# Side-chain swaps in a minibinder against a LysR family regulator

Target, a LysR family transcriptional regulator from Alphaproteobacteria: MDWDKLRIFHAVASAGSFTHAGQMLTLSQSAVSRQISALEEEINTPLFQRYARGLTLTDEGEMLYAAVSDVLARLAQAEEALKNVHDAPRGSLKVTSTHGIGTYWLVPRLSGLLTECPELEIHLVMEDRELDLSQREADVAIRMRAPVQADLIQRKLFTVHYHVYATQAYLDAHGTPLKAEDLPDHTVIGYGETAPPEVREVNWLCDLFKRCHAPNPRGRIVRINNVTGVLNACLTGLGIASVPDYVAAQHPELIRVMPDVPGPSFDVHLVYADALRQSKRVAAFRDFLVRESKDWRY

Starting binder, 72 residues: MTLPAQVRWPDGSGEYYHAGLRVTYYLDPDDGDAYARTRRLPADVDPADVETVTEDEYRRIIRDFFREESRR

The two are predicted to dock like this:
């Protein structure tokens, strides 16, 4: 059995889908399927069962998945032990976060970390979908909910609150909404229709707009699939947006409106694989985040 | 035998089941910080034999644990 086929097998089993595994591996679905078929033929045993709505492991597939998972964990531990022979944290650390936390909270603070740990190389991947920590897509994650994968360590950092914001210029030109029933008269800037499960409630303002069932609304919904785009559209006076409070606080031209309408909140967690709990690089990053989180006021 | 949905130990740590996982929350004895860890259910545990918490209960338990730890 070759390592590349086992890696692809592990990705498919973890994702539950050839298509999702292909996205993770930067391979076409057909390439992934061929590699799995070749592996099953080489060992003369089916590893997956297909059914109309999904993909599951056979008993033999479960056996191989457990074995490959153990191998990957041992290799991760060995790599980490090799990095830990030095007193100071060093080398690359792959960090994933949502776009909002990464851009508006983490990045402004990175200079402090790099001053304390000058040999650390931070690779930050901002992705609103959850990356697979067991497949080393990242070493550490900052996520907007407690994790639901096995073999992870987590620590809550803070809670993010969303509210409704607009510029004074927009409000001067279009009036100030006071209640949800006013929304059909305004342009509402929302997020993408396929929000990740972690932040499904992020489009709550668009949902309120639609619940009004206005037959001929003077306003409209505009959708932008990340918080930076939503923020910039709001700052130009395009409309009213749901913005996290910690982001809005950085922009004094944003006025909070409809203060009595509750927005969603999300608990933000630091997450990493249990196999990395002894990593000096992970510990340095964790301690930095915990320290920076203590002055959270939002 | 039915495993309890939540077990609390005298040191403030505890364990419960959520979404097919065994979740342990604890204070790390080396650094004193609060953590939670997820693990797969043991292979010999029948899912019908465990009480699980809802998503809302899970969020509340973890939030309360980390809030109580921050007061220490």
């Amino acid at each position: 059995m070759d390592w590349d086929k086992l890696r692809i097998f592990h990705a498919v089993a973890s994702a539950g889908s050839f298509t999702h595994a292909g996205q993770m591996l930067t391979l076409s679905q057909s390439a992934v399927s061929r590699q799995i078929s070749a592996l099953e033929e080489e060992i003369n045993t089916p590893l997956f069962q297909r059914y109309a709505r999904g993909l599951t492991l056979t008993d033999e597939g479960e056996m191989l998945y457990a074995a490959v998972s153990d191998v990957l964990a041992r290799l991760a531990q060995a790599e980490e032990a090799l990095k830990n022979v030095h007193d100071a944290p060093r080398g690359s650390l792959k960090v994933t976060s949502t776009h909002g936390i990464g851009t508006y909270w983490l990045v402004p603070r990175l200079s402090g970390l790099l001053t304390e740990c000058p040999e650390l190389e931070i690779h930050l991947v901002m992705e609103d979908r959850e990356l697979d920590l067991s497949q080393r897509e990242a070493d550490v994650a900052i996520r907007m909910r407690a994790p639901v994968q096995a073999d992870l360590i987590q620590r809550k950092l803070f809670t993010v609150h969303y509210h409704v914001y607009a510029t004074q210029a927009y409000l001067d030109a279009h009036g100030t909404p006071l209640k949800a029933e006013d929304l059909p008269d305004h342009t509402v800037i929302g997020y993408g229709e396929t929000a990740p499960p972690e932040v499904r409630e992020v489009n709550w303002l668009c949902d309120l707009f639609k619940r009004c069932h206005a037959p001929n609304p003077r306003g409209r919904i505009v959708r932008i699939n990340n918080v930076t785009g939503v923020l910039n559209a709001c700052l130009t006076g395009l409309g009213i947006a749901s913005v996290p409070d910690y982001v809005a606080a950085q922009h004094p031209e944003l006025i909070r409106v409809m203060p009595d309408v509750p927005g969603p909140s999300f608990d933000v967690h630091l997450v990493y694989a249990d196999a990395l709990r002894q990593s000096k690089r992970v510990a340095a990053f964790r301690d930095f985040l915990v320290r920076e989180s203590k002055d959270w006021r939002y | 035998m039915t495993l309890p949905a939540q077990v609390r130990w005298p040191d403030g740590s505890g364990e419960y089941y959520h979404a097919g996982l065994r979740v342990t929350y604890y204070l790390d004895p080396d650094d004193g910080d609060a953590y939670a860890r997820t693990r797969r259910l043991p292979a010999d545990v029948d899912p019908a034999d465990v009480e699980t918490v809802t998503e809302d209960e899970y969020r509340r338990i973890i939030r309360d644990f980390f809030r109580e730890e921050s007061r220490r």

The site centers on the target's Asp151 to Lys156 strand and the preceding loop, Arg145 to Ala150. The binder's fourth strand pairs with that strand through backbone hydrogen bonds from Ala36 and Thr38, while its helix lies alongside.

All structures and outcomes here are computed, not measured, so real binding may differ. Each mutant is compared with the parent sequence, meaning the best design so far. Swapped residues always belong to the binder.

## L21Y, R37Q, Y58P

This mutant scores below the starting design, and the model cannot place it reliably. In the parent, Leu21 rests on the target's Val148 to Ala150, Arg37 forms a salt bridge with target Asp274, and Tyr58 hydrogen-bonds to target Gln154. Glutamine lacks the charge for that bridge and proline tends to break helices, but no swap can be singled out.

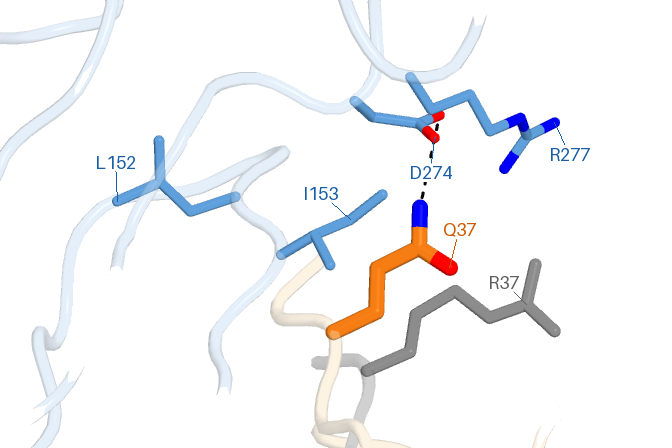
R37Q near target Ile153, Asp274 and Arg277, with the old side chain gray, the new one orange and target residues blue. In every panel, a dashed line is a polar contact in that particular model; some don't hold up in repeat predictions, and the text doesn't count them.

## P4A, R39E, R59Q

The calculation strongly favors this mutant, which becomes the parent sequence. In the helix, Arg59 had no stable contact, whereas Gln59 lies against target Arg145 and Ala146 and hydrogen-bonds to the latter's backbone. Binder Tyr58 and Ile62 also gain contacts with this loop, although polar bonds to target Arg286 disappear.

Ala4 makes no lasting contact, and Glu39 only grazes target Asp151. Replacing a positive charge near Arg145 with a neutral amide is a plausible explanation, though Gln59 is not tested alone.

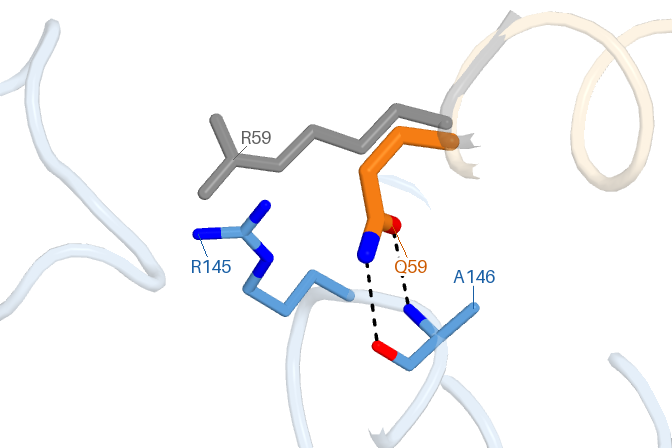
R59Q beside target Arg145 and Ala146, with the old binder laid onto the new pose.

## F66E

This swap comes out far behind in the prediction. The Phe66 ring, on the binder's helix, covers target Gln154, Arg155, Lys156 and His269, and with glutamate no dependable complex emerges. Despite the positive charges nearby, the patch seems to need a broad nonpolar partner, probably because arginine and lysine have long hydrocarbon stems.

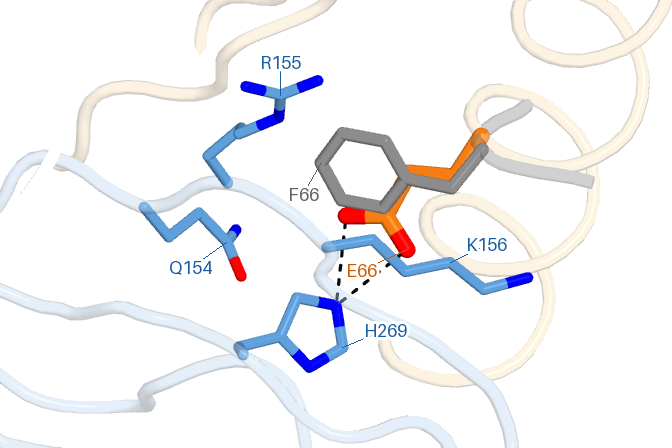
F66E with target Gln154, Arg155, Lys156 and His269.

## W9Y, E68R

By the model, this mutant is more likely to bind, and both swaps are kept. Neither position 9, in the first strand, nor 68, in the helix, touches the target consistently before or after. The contacts do not explain the gain.

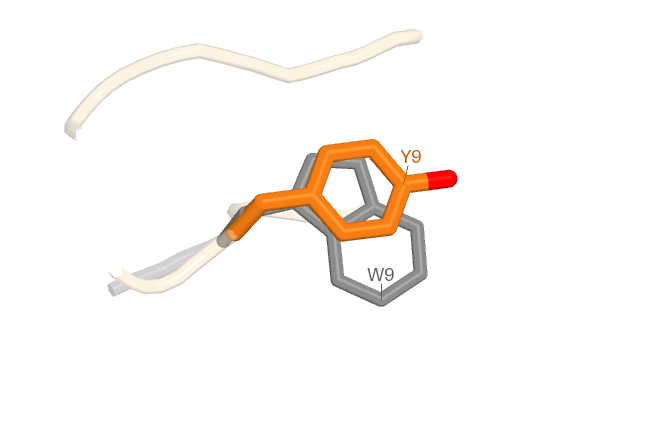
W9Y, with no target residue close enough to draw.

## A34L, E39D, R67K

Together these are predicted to be very harmful. Helix residue Arg67 forms a salt bridge with target Asp267, which the shorter Lys67 fails to keep. On the pairing strand, Asp39 puts a negative charge close to target Asp151, while Leu34, like alanine, only brushes target Gln154 and Arg155. The lost bridge and new repulsion may both contribute.

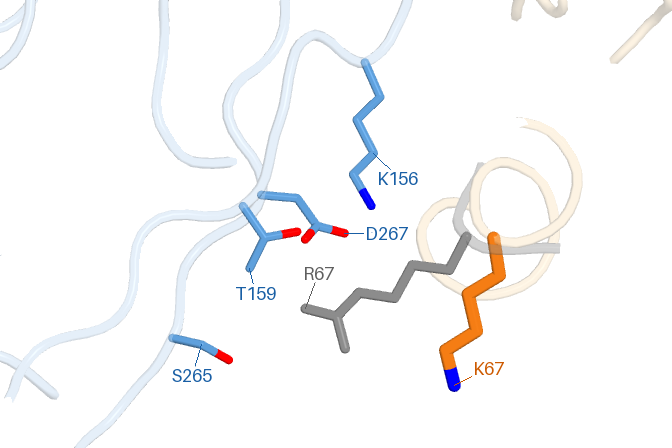
R67K near target Lys156, Ser265 and Asp267.

## F66L, S70G

The mutant scores below the parent sequence. Leu66 still meets target Gln154 and Arg155 but misses Lys156 and His269, suggesting that it is too small to replace the ring. Gly70 gives up serine's marginal contact with target Lys156 and may also loosen the helix end.

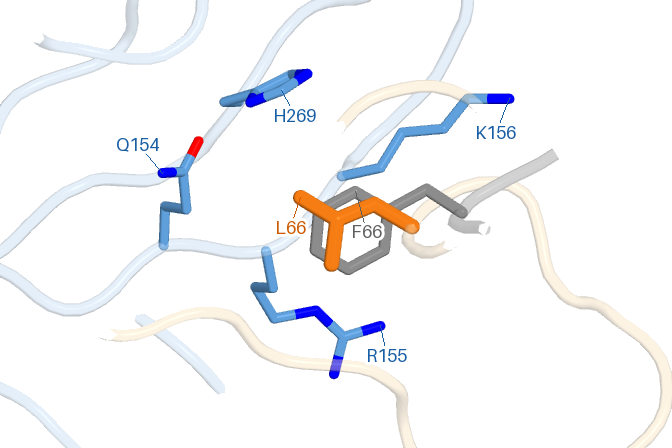
F66L with target Gln154, Arg155, Lys156 and His269.

## A34Y

The calculation disfavors this swap. Tyrosine, like alanine, only skims target Gln154 and Arg155. The extra bulk adds no interaction, and the contacts give no clear reason for the drop.

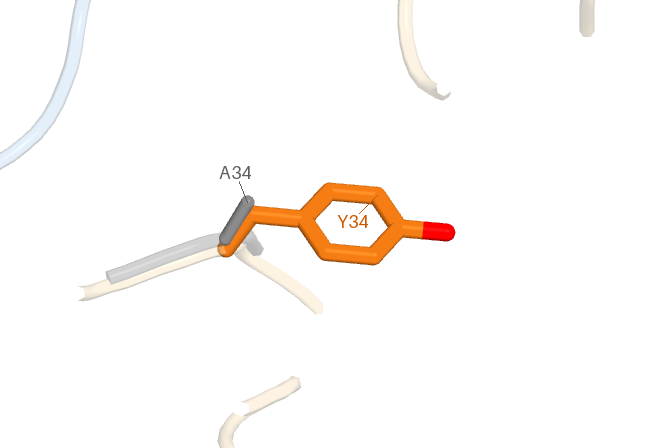
A34Y, with no target residue within drawing range.

## E55G

This one is predicted to be harmless but no better, so the parent sequence stays. Glycine removes the salt bridge between the helix's Glu55 and target Arg145. That pair appears dispensable, perhaps because water competes well for both charges.

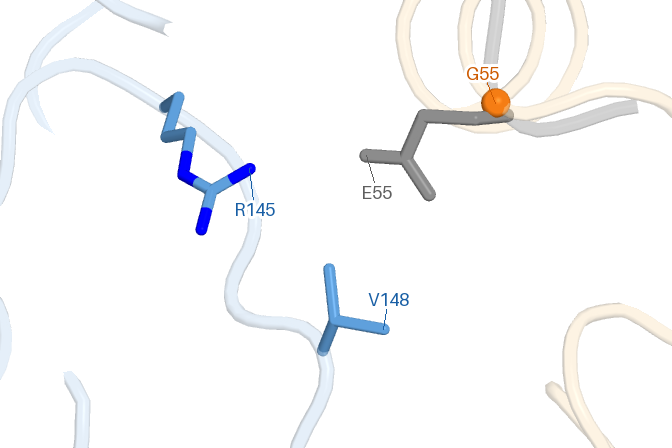
E55G near target Arg145 and Val148.

## L21A, R37L, Q59A

The model finds this mutant much less likely to bind and settles on no reliable arrangement. Alanine shrinks the side chain resting on target Val148 and Ala150, Leu37 cannot form the salt bridge to target Asp274, and Ala59 has no amide for the target's Ala146 backbone. Any of these could matter.

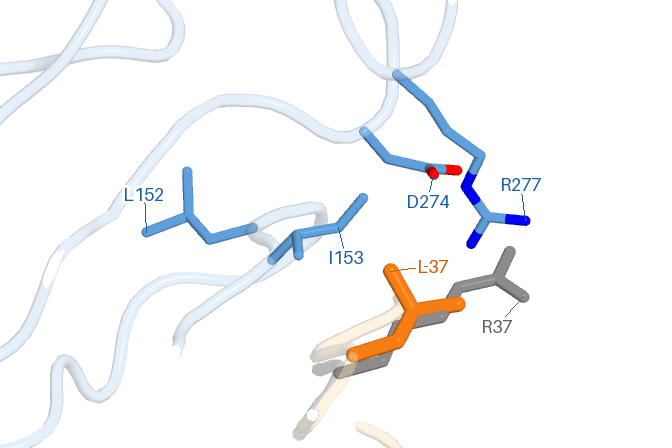
R37L near target Leu152, Ile153, Asp274 and Arg277.

## T38L, R40E, Q59E

These swaps score far below the parent sequence, leaving the binder's position uncertain. Thr38 hydrogen-bonds to the target backbone at Gln149, Asp151 and Leu152, and leucine has no hydroxyl to offer. Arg40 pairs with target Asp70 and Asp151, which glutamate should repel. Glu59 also lacks the amide donor that presumably bonds to target Ala146.

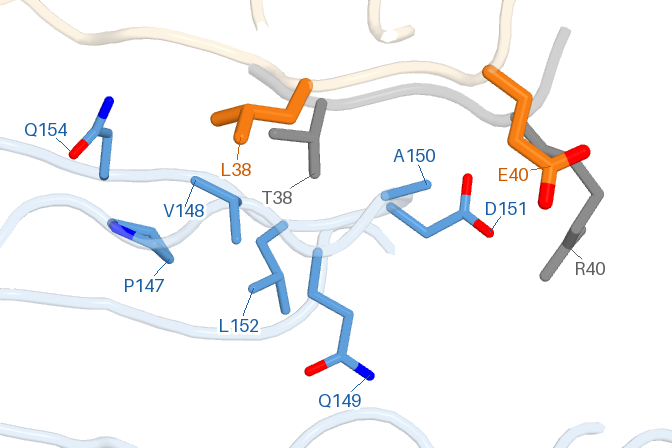
T38L and R40E along target Pro147 to Leu152 and Gln154.

## L21P, Y58F, R67E

The prediction puts this mutant far behind, without a trustworthy complex. Phe58 lacks the hydroxyl that Tyr58 now directs at the target's Pro147 backbone. Glu67 reverses the charge facing target Asp267, and Pro21 could distort the binder's third strand. Their separate costs are unknown.

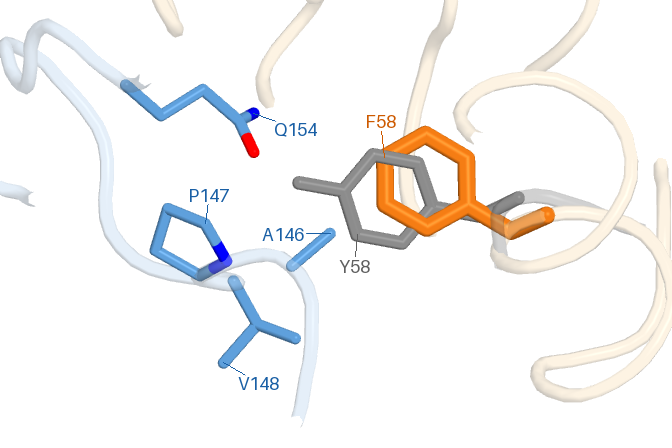
Y58F near target Ala146, Pro147, Val148 and Gln154.

## A36Y, Q59T, F66Y

This combination is strongly disfavored by the calculation. Tyr36 keeps the backbone pairing with target Gln154 and newly reaches target Ala146 and His269, hydrogen-bonding to the histidine. Tyr66 gains a bond to the target's Lys156 backbone but leaves Gln154 and His269.

Meanwhile, Thr59 loses the target loop, and binder Glu55 and Tyr58 let go of target Arg145 and Pro147. The bulky Tyr36 may be crowding the helix away, or threonine may be too short. The new hydrogen bonds evidently do not compensate.

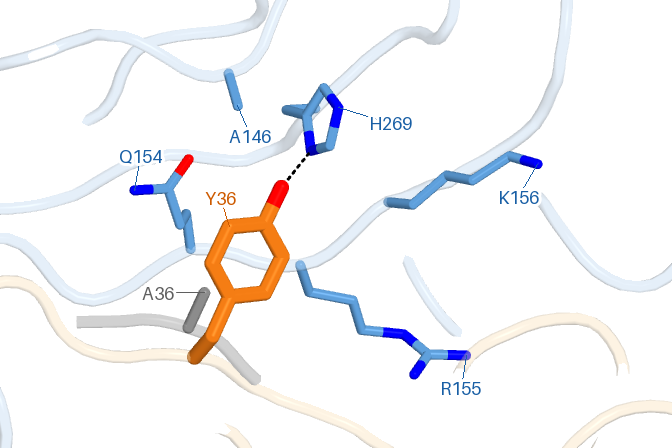
A36Y among target Ala146, Gln154, Arg155, Lys156 and His269.

## E39H

Histidine scores below glutamate here. Both only graze target Asp151. Elsewhere, binder Tyr35 loses contact with target Arg286, while Arg37 and Thr38 gain contacts with target Ile153 and Ala150. These mixed shifts offer no clear explanation.

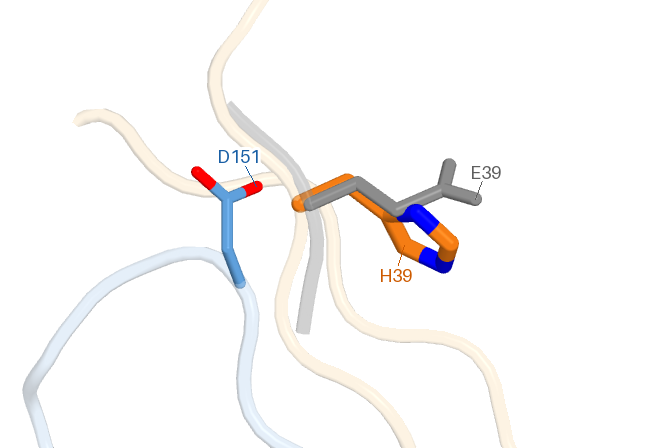
E39H beside target Asp151.

## Y16I

This swap is predicted to be helpful and joins the parent sequence. Position 16, in the second strand, has no persistent target contact with either side chain. However, binder Leu21, Thr38 and Arg67 now nestle against target Gln149, Ala150 and Asp267, respectively. Isoleucine suits strands, so it may act indirectly through the binder's fold.

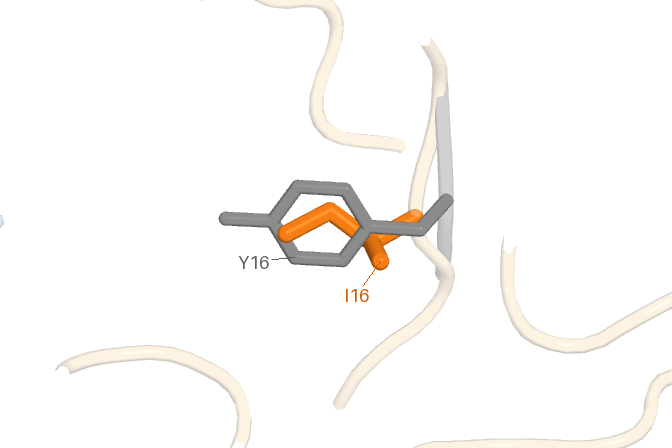
Y16I, with no target residue near enough to show.

## L21V

The mutant comes out level with the parent sequence, which is retained. Valine keeps the contact with target Ala150 but loses Val148 and Gln149. A smaller hydrophobic side chain seems sufficient here.

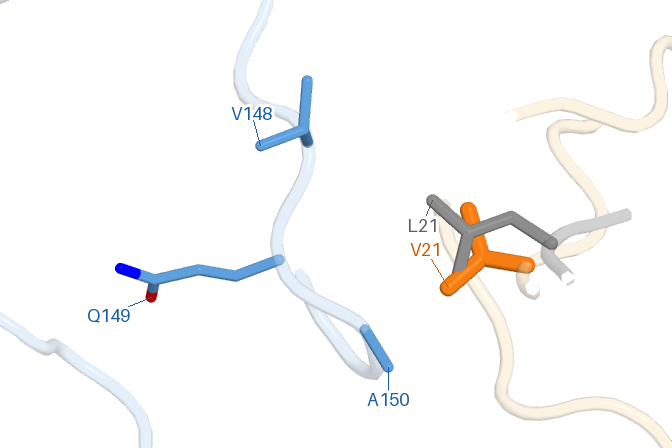
L21V near target Val148, Gln149 and Ala150.

## E39H with Ile16 present

In this background the swap is predicted to be neutral, and it is not kept. His39 again just brushes target Asp151, and a salt bridge appears between binder Asp56 and target Arg200. Histidine's earlier penalty may depend on context or reflect variation in the prediction.

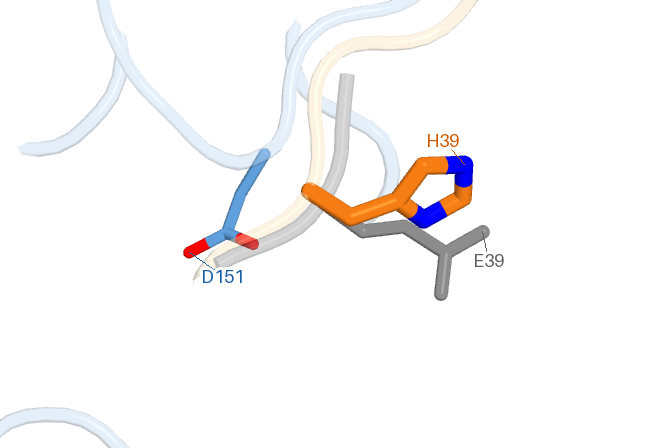
E39H next to target Asp151.

## What this target wants from a binder

The best design carries P4A, W9Y, Y16I, R39E, R59Q and E68R. It scores far above the start, with a confidently predicted interface.

Final sequence: MTLAAQVRYPDGSGEIYHAGLRVTYYLDPDDGDAYARTERLPADVDPADVETVTEDEYQRIIRDFFRRESRR

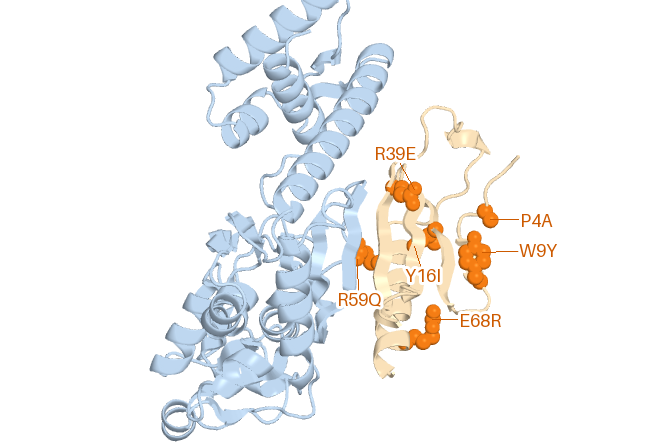
The final complex, with the target pale blue, the binder pale orange and side chains that differ from the start as orange spheres.

The predictions favor a binder strand paired with the target's Asp151 to Gln154, with a small residue at 36 and threonine at 38. On the helix, they favor Tyr58 and Gln59 hydrogen-bonding to the target loop's backbone, and Phe66 covering Gln154 to Lys156 and His269. The binder's Arg37, Arg40 and Arg67 complement the target's Asp274, Asp151 and Asp267. Of these preferences, only Phe66 is probed by a single swap; the rest are inferred from contacts and combined mutants.

Binder position 21 accepts leucine or valine, and the Glu55 salt bridge looks optional. Positions outside the interface can matter too, as Ile16 shows. The calculations argue against glutamate at 66 and tyrosine at 34 and, less directly, against acidic residues at 40 or 67, prolines within strands or the helix, and bulk at 36.